Designing a nanobody against a SIR2-like domain-containing protein

The target is a SIR2-like domain-containing protein from Weeksellaceae.

Target sequence: MEIKKIYDYFLDTLSHCGSFILSSNYDTINYEIFEEFDIGVITFLHKDSLNQLFDAEMITLDVYNKCYILREKVLELQNLGLWKIDLVKTNEKWREVIILCDEIHNIMDSK

Starting nanobody, numbered sequentially rather than by an antibody scheme: QWQLVESGGGLVQAGGSLRLSCTASGFTITDMLAGWYRQTAGNEREWVALILDERFIFYADSVKGRFTISRDNAKNTVYLQMNSLKPEDTAVYYCTAIELSPKSRDKRYWGQGTPVTVSS

In silico complex, binder last:
Amino acid sequence: MEIKKIYDYFLDTLSHCGSFILSSNYDTINYEIFEEFDIGVITFLHKDSLNQLFDAEMITLDVYNKCYILREKVLELQNLGLWKIDLVKTNEKWREVIILCDEIHNIMDSK
Amino acid sequence: QWQLVESGGGLVQAGGSLRLSCTASGFTITDMLAGWYRQTAGNEREWVALILDERFIFYADSVKGRFTISRDNAKNTVYLQMNSLKPEDTAVYYCTAIELSPKSRDKRYWGQGTPVTVSS
């Protein structure tokens, strides 16, 4: 797969999660998080994907590190049984994920 | 009409091996993200292994080092070699193929599932 296409999917993955989720209805959350963000986190936020993007200078070290942490926090939600739509707006560990998504968006937009 | 057909499931003793196969018909999986989820009773489906190409292979931590995913594009087929099986690997294994799109919704295909039971 071409590095540009990996980058497009990486950006798309990040676009599916952020503070906008907190004001979204259940159908939107199910689509954005549980269909699109879920698969993108597994794949395009994987260390191997992040390494290729970083080595190609498509992302900064700061973005790399924050995306790695984001993926680890998402996997933690899954391992703890917190990967549930009813918990997205109320659970503290979910809030950490959403805030980190916003931080990543802000860093990428500031450049 | 499209379908994904799984085979290779069954009963095996702990420490044993199984090889799952999934063949697509009615569409081509070559450029799709393909692989396996599994589900135990009363729980959500969880991802197991996914492959896009030789540089994009992903494993859940619980199976890393024991399971190997591969694909044969000429046969329109994805494989899961499951070694060193444990009772906690007992589940229904679902094949999936996902046409990824950064501009629109991903298109997802699911198989009907193949049961795997690992006895102690």

Every structure here is predicted, and every binding outcome is computed from those structures rather than measured.

1. Is F58G, in the binder's CDR2, worth making? Probably not; binding is predicted to fall sharply from that of the starting design, our first reference. The F58 ring rests against the target's T43 and H46, whereas glycine has no side chain and keeps no steady contact. Contacts also shift elsewhere, and the binder's D53 loses its hydrogen bond to the backbone of target M1. The ring probably anchors this part of the interface.

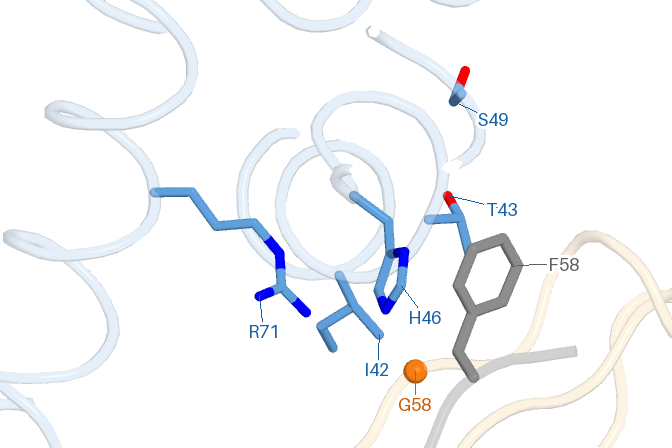
F58G near target I42, T43 and H46, with the old side chain in gray, the new one in orange and target residues in blue. Throughout, dashed lines are the polar contacts of just the one model drawn; some don't hold up in repeat predictions, and the text doesn't count them.

2. Does the A34S mutant gain or lose affinity for the target? Neither; predicted affinity is about the same, and the reference stays. This CDR1 position makes no lasting contact with the target as either alanine or serine, so the added hydroxyl appears to have no partner across the interface.

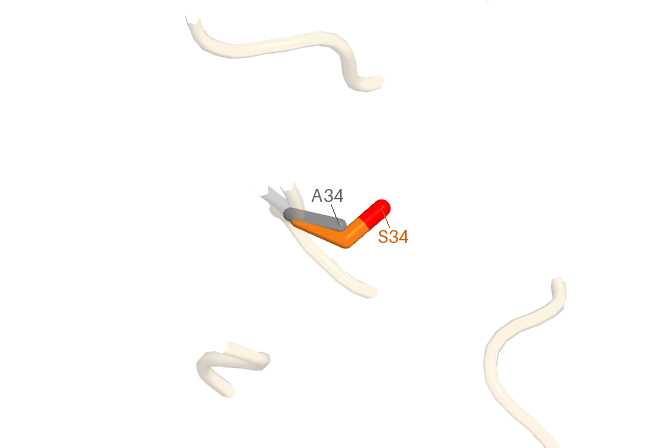
A34S, with no target residue close enough to be drawn.

3. What does F56Y/R105E do to the binder's affinity? It lowers predicted affinity greatly. In the reference, F56 in CDR2 lies against target I6, S49 and Q52, and R105 in CDR3 against target Y31. The mutant cannot be placed reliably on the target, so its contacts are unknown. Glutamate might be repelled by the target's nearby E35 and E36, but either substitution could be responsible.

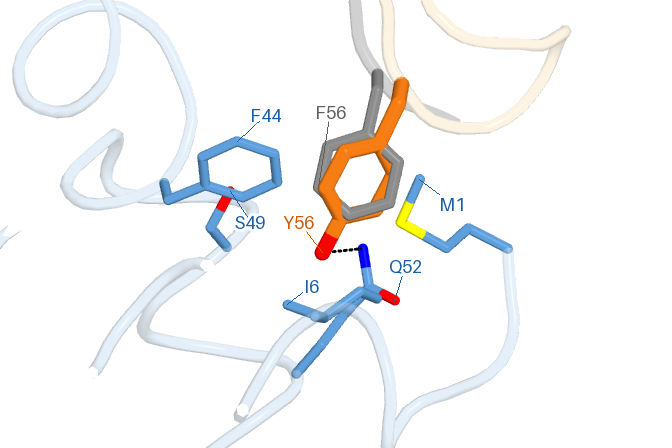
F56Y among target M1, I6, F44, S49 and Q52.

4. Would S101K in CDR3 be worthwhile? Not for binding; no change is expected. Serine only grazes target Y9 and D12, and lysine only grazes D12, forming no salt bridge despite the opposite charges. The backbone of the binder's K103 gains a hydrogen bond to that aspartate without evident benefit, and the substitution is not kept.

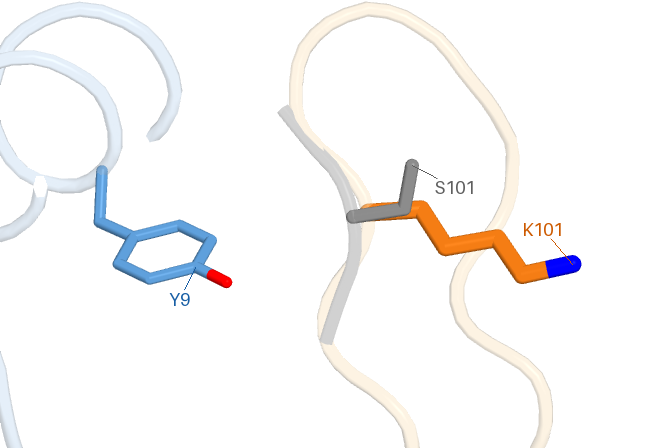
S101K beside target Y9.

5. Does the F58Q mutant gain or lose affinity? It is predicted to lose a great deal. Glutamine stays against target H46 and forms a hydrogen bond with it, but gives up the ring's contact with target T43. The binder's F56 also parts from target I6. Taken with the glycine result, this suggests that position 58 needs a broad nonpolar surface, for which a hydrogen bond is a poor replacement.

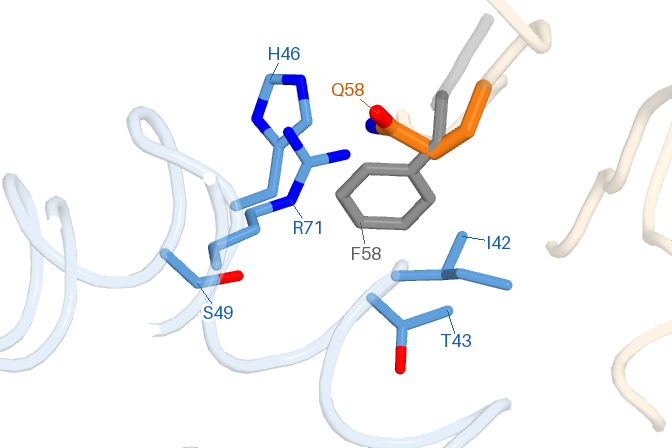
F58Q near target I42, T43 and H46.

6. What does R105F do to affinity for the target? It lowers it, according to the prediction. Arginine leans on target Y31, while phenylalanine instead lies against target E36 and hydrogen bonds to it through the backbone. The binder's P102 also loses contact with target Y9 and D12. A long, positive side chain may suit this acidic neighborhood better than a neutral ring.

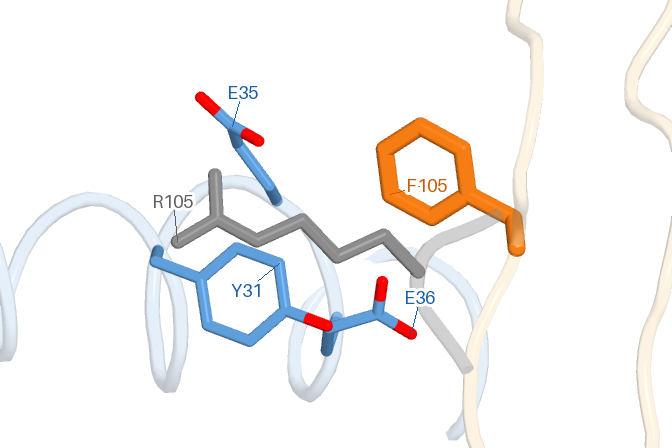
R105F beside target Y31, E35 and E36.

7. Is R105G worth trying? Probably not; binding is predicted to fall. Glycine gives up arginine's packing against target Y31 and only brushes that residue and target E36. Since both a large ring and the absence of a side chain do worse, arginine's contribution seems to involve its reach or charge rather than bulk alone.

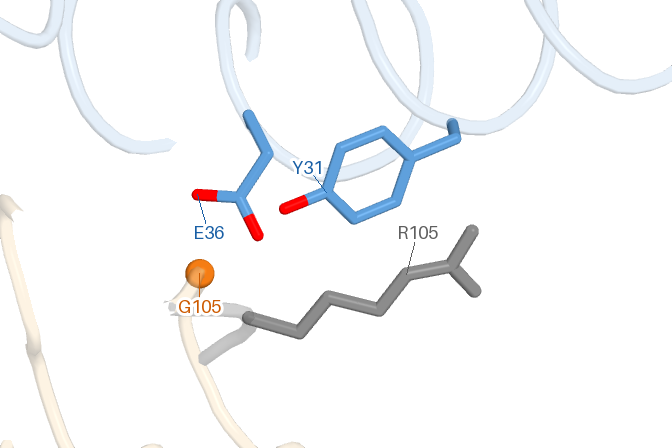
R105G beside target Y31 and E36.

8. Does D53W/P102H gain or lose affinity? Neither, in the prediction, so the reference is unchanged. In CDR2, tryptophan trades aspartate's hydrogen bond to the target's M1 backbone for packing against target M1, K5 and I6. In CDR3, histidine meets target D8, Y9 and D12, just as proline does. The binder's R108 meanwhile loses its hold on target E35, so gains and losses may cancel.

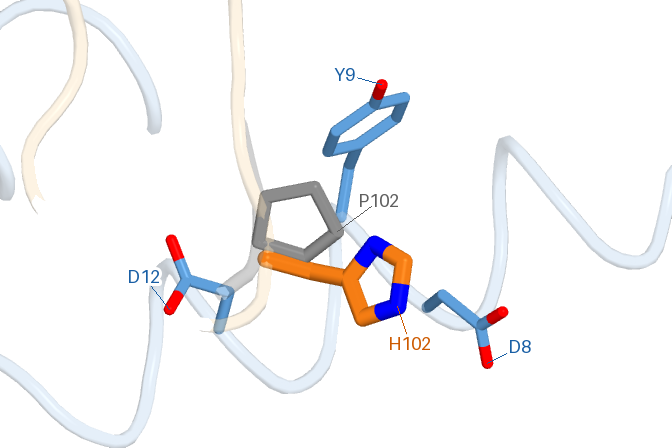
P102H beside target D8, Y9 and D12.

9. What does D106S in CDR3 do to affinity? It raises predicted affinity, and this mutant becomes the reference. Aspartate holds a negative charge close to the target's negative E36. Serine preserves the backbone hydrogen bond to E36 and adds one from its hydroxyl. Replacing a repelling group with a donor probably explains the gain, even though the binder's L100 loses its backbone hydrogen bond to target Y9.

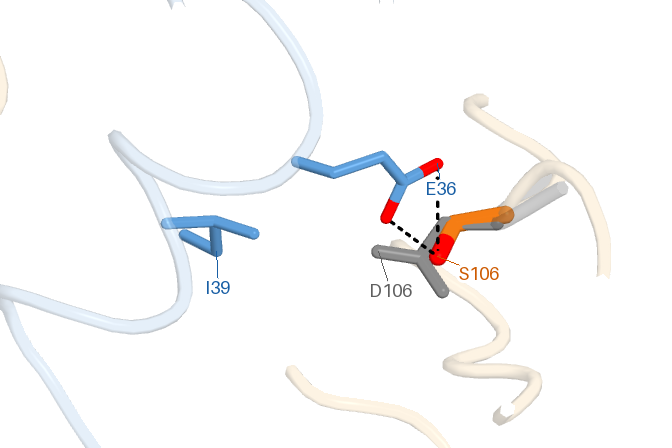
D106S beside target E36 and I39.

10. Is L100T/S106H worth adding to CDR3? Probably not; a steep fall in binding is predicted. Leucine nestles against the target's aromatic Y9 and F44, which the shorter, more polar threonine hardly reaches. Histidine retains serine's hydrogen bonding to target E36 and also presses against it. The lost hydrophobic packing is the likelier cause, though the substitutions are not tested separately.

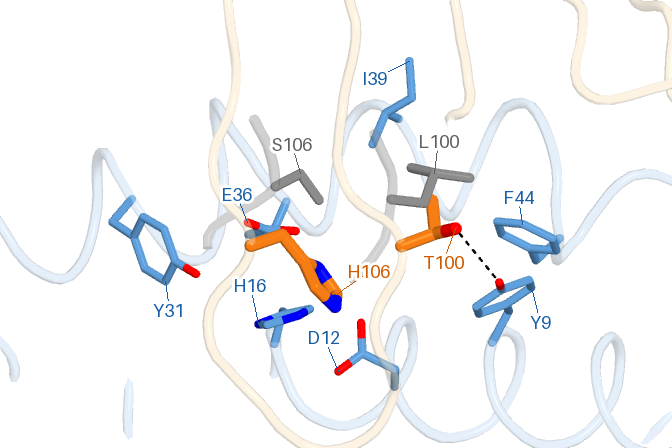
L100T/S106H among target Y9, E36, I39 and F44.

11. Does the L33K mutant gain or lose affinity? It loses heavily in the prediction. Leucine in CDR1 sits against target I39 and T43, while lysine leaves both and only skims target M1. The binder's L50 picks up contacts with target I39 and I42, but these do not compensate. This largely nonpolar stretch of helix appears to favor a hydrophobic partner over a charged one.

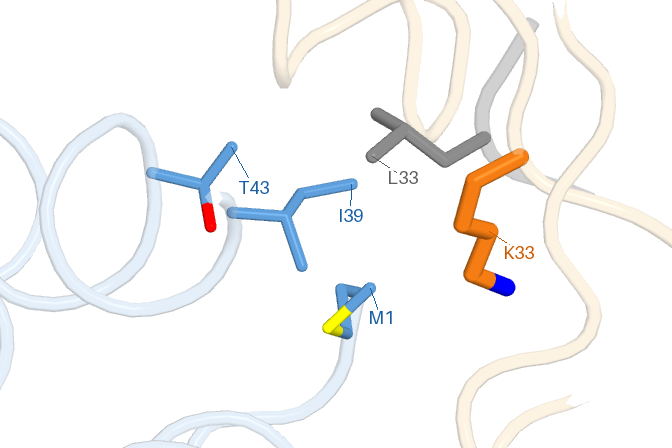
L33K near target M1, I39 and T43.

12. What does P102I do to the binder's affinity? It is predicted to raise it, and P102I joins D106S in the reference. Proline at this stage contacts target Y9 and D12, and isoleucine reaches target D8 as well. Its branched side chain may cover the helix more closely, or removing proline may relax the loop. The contacts alone do not settle this, since proline and histidine reach the same residues in earlier designs.

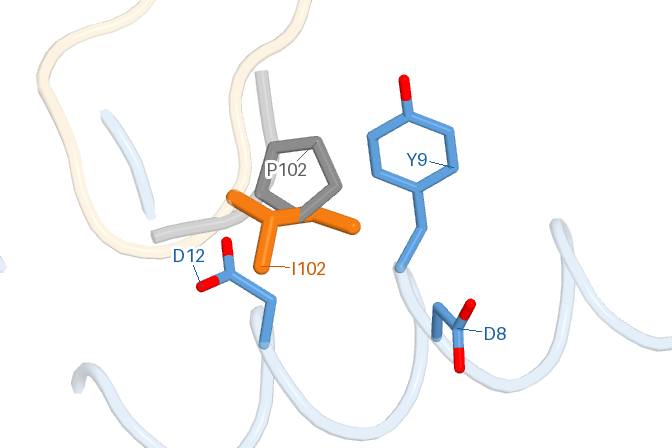
P102I beside target D8, Y9 and D12.

13. Would R55H/I102H be worth making? Probably not; weaker binding is expected. In CDR2, arginine's faint contacts with target M1 and Q52 disappear. H102 still meets target D8, Y9 and D12, but the binder's K103 loses its backbone hydrogen bond to D12, and its F56 leaves target Q52. Either substitution may be unsettling its neighbor.

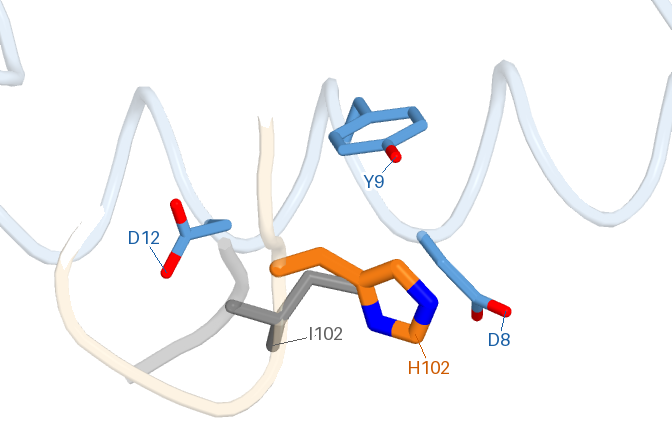
I102H beside target D8, Y9 and D12.

14. Does F56L/S101G gain or lose affinity? It gains predicted affinity, and both substitutions enter the reference. Leucine keeps phenylalanine's contacts with target M1 and I6 and exchanges target Q52 for S49, while the binder's L52 now reaches target F44. Glycine, like serine, scarcely meets target Y9 and D12. A snugger CDR2 or a more flexible CDR3 could explain the gain, and neither substitution can be credited alone.

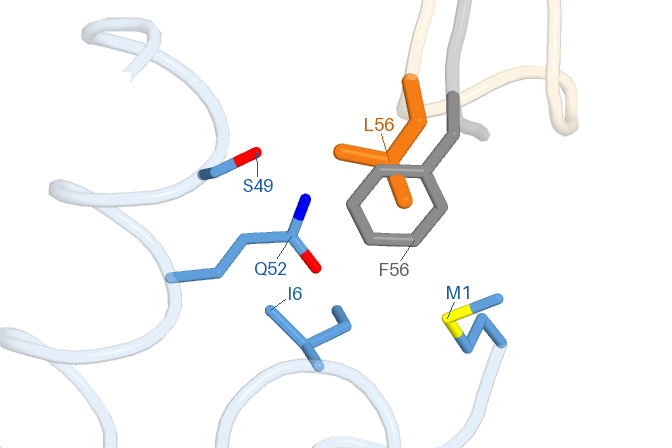
F56L among target M1, I6, S49 and Q52.

15. What does L50N in CDR2 do to affinity? It lowers predicted affinity sharply. Leucine only lightly touches target I39 and I42, and asparagine keeps just a faint contact with I42, a difference too small to explain the result. However, the binder's L56 loses target S49 and its L100 loses target I39. L50 may support the surrounding hydrophobic surface in a way that a polar amide cannot.

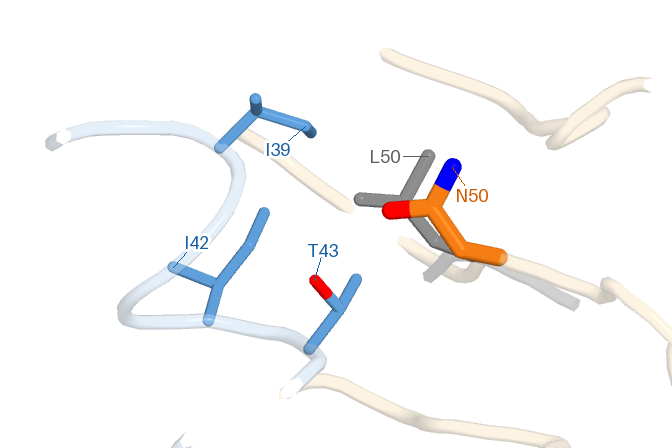
L50N near target I39, I42 and T43.

16. Is L50Y/R105W worth it? Probably not; binding is predicted to drop. Tyrosine makes firmer contact with target I42 than leucine does. Tryptophan stays against target Y31 but cannot form the salt bridge that R105 now makes with target E35. The binder's L33 and L100 both lose target I39. Crowding near that isoleucine and the missing charge are both plausible causes.

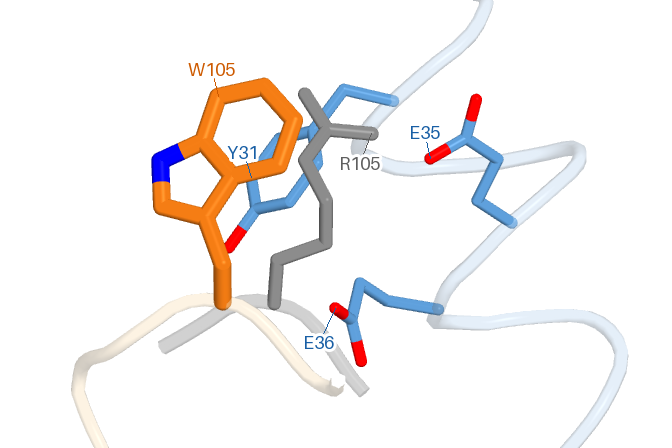
R105W beside target Y31, E35 and E36.

17. Does the D53S/S104V mutant gain or lose affinity? Neither; computed affinity is essentially unchanged, and the pair is not kept. Serine at 53 gives up the hydrogen bond to the target's M1 backbone, while valine at 104 in CDR3 remains, like serine, at the fringe of target Y31 and E36. As with D53W, the bond to M1 looks dispensable, though each test includes a second substitution.

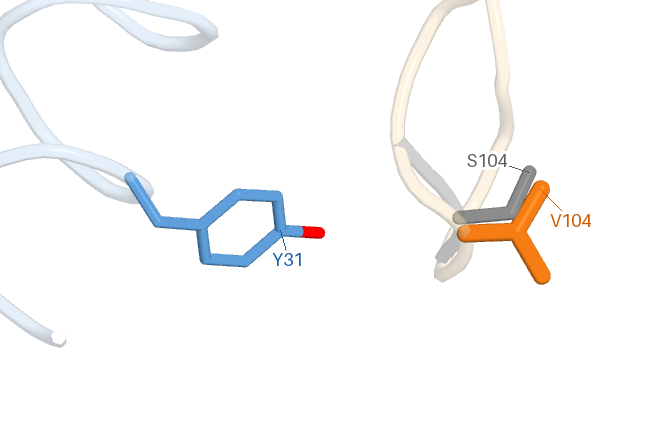
S104V near target Y31.

18. What does L33S/R55Q do to affinity for the target? It lowers it greatly in the prediction. Serine loses leucine's packing against target I39 and T43. Glutamine loses both the contact and the backbone hydrogen bond that R55 makes with target Q52 in this reference. The result echoes L33K and points toward a need for leucine's nonpolar surface, but R55Q may share the blame.

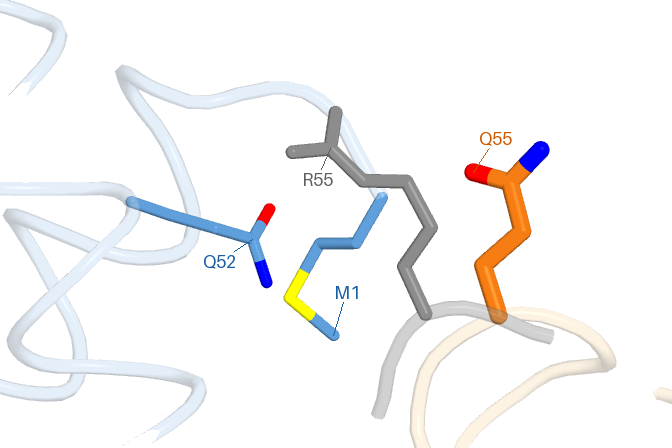
R55Q near target M1 and Q52.

19. Is K103R in CDR3 worth making? Not for binding; no real change is expected, and the reference stands. Lysine and arginine both hydrogen bond to target D12 through the backbone, which is probably why exchanging one long, positive side chain for another matters little.

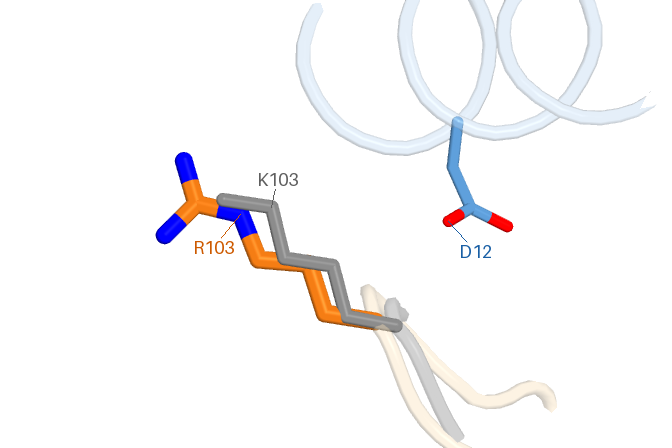
K103R beside target D12.

The best design is the mutant from trial 14, which carries F56L/S101G/P102I/D106S. It is predicted to bind far better than the starting nanobody, and its interface is modelled with confidence.

Final sequence: QWQLVESGGGLVQAGGSLRLSCTASGFTITDMLAGWYRQTAGNEREWVALILDERLIFYADSVKGRFTISRDNAKNTVYLQMNSLKPEDTAVYYCTAIELGIKSRSKRYWGQGTPVTVSS

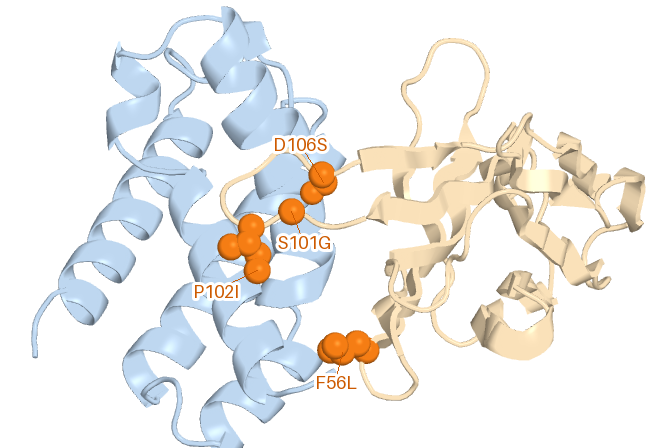
The whole final complex, with the target in pale blue, the binder in pale orange and the side chains that differ from the start as orange spheres.

The predictions favor a binder that covers the target's I39, I42, T43, F44 and H46 with nonpolar side chains. The clearest preferences are for the binder's aromatic F58 and its leucines at 33 and 50, with L100 implicated by a paired substitution. Its W47, L52 and I98 complete this surface but are untested. Isoleucine is favored at 102, against target D8, Y9 and D12, and leucine at 56 is favored in combination with glycine at 101.

At the target's acidic E35 and E36, the predictions favor arginine at binder position 105 and a small, neutral hydrogen bond donor at 106. Binder positions 34, 53, 103 and 104 tolerate the substitutions tried but show no gain. The things to avoid are a negative charge beside target E36, the loss of the binder's R105, and tiny, polar or charged replacements in the hydrophobic center, even when they bring a new hydrogen bond.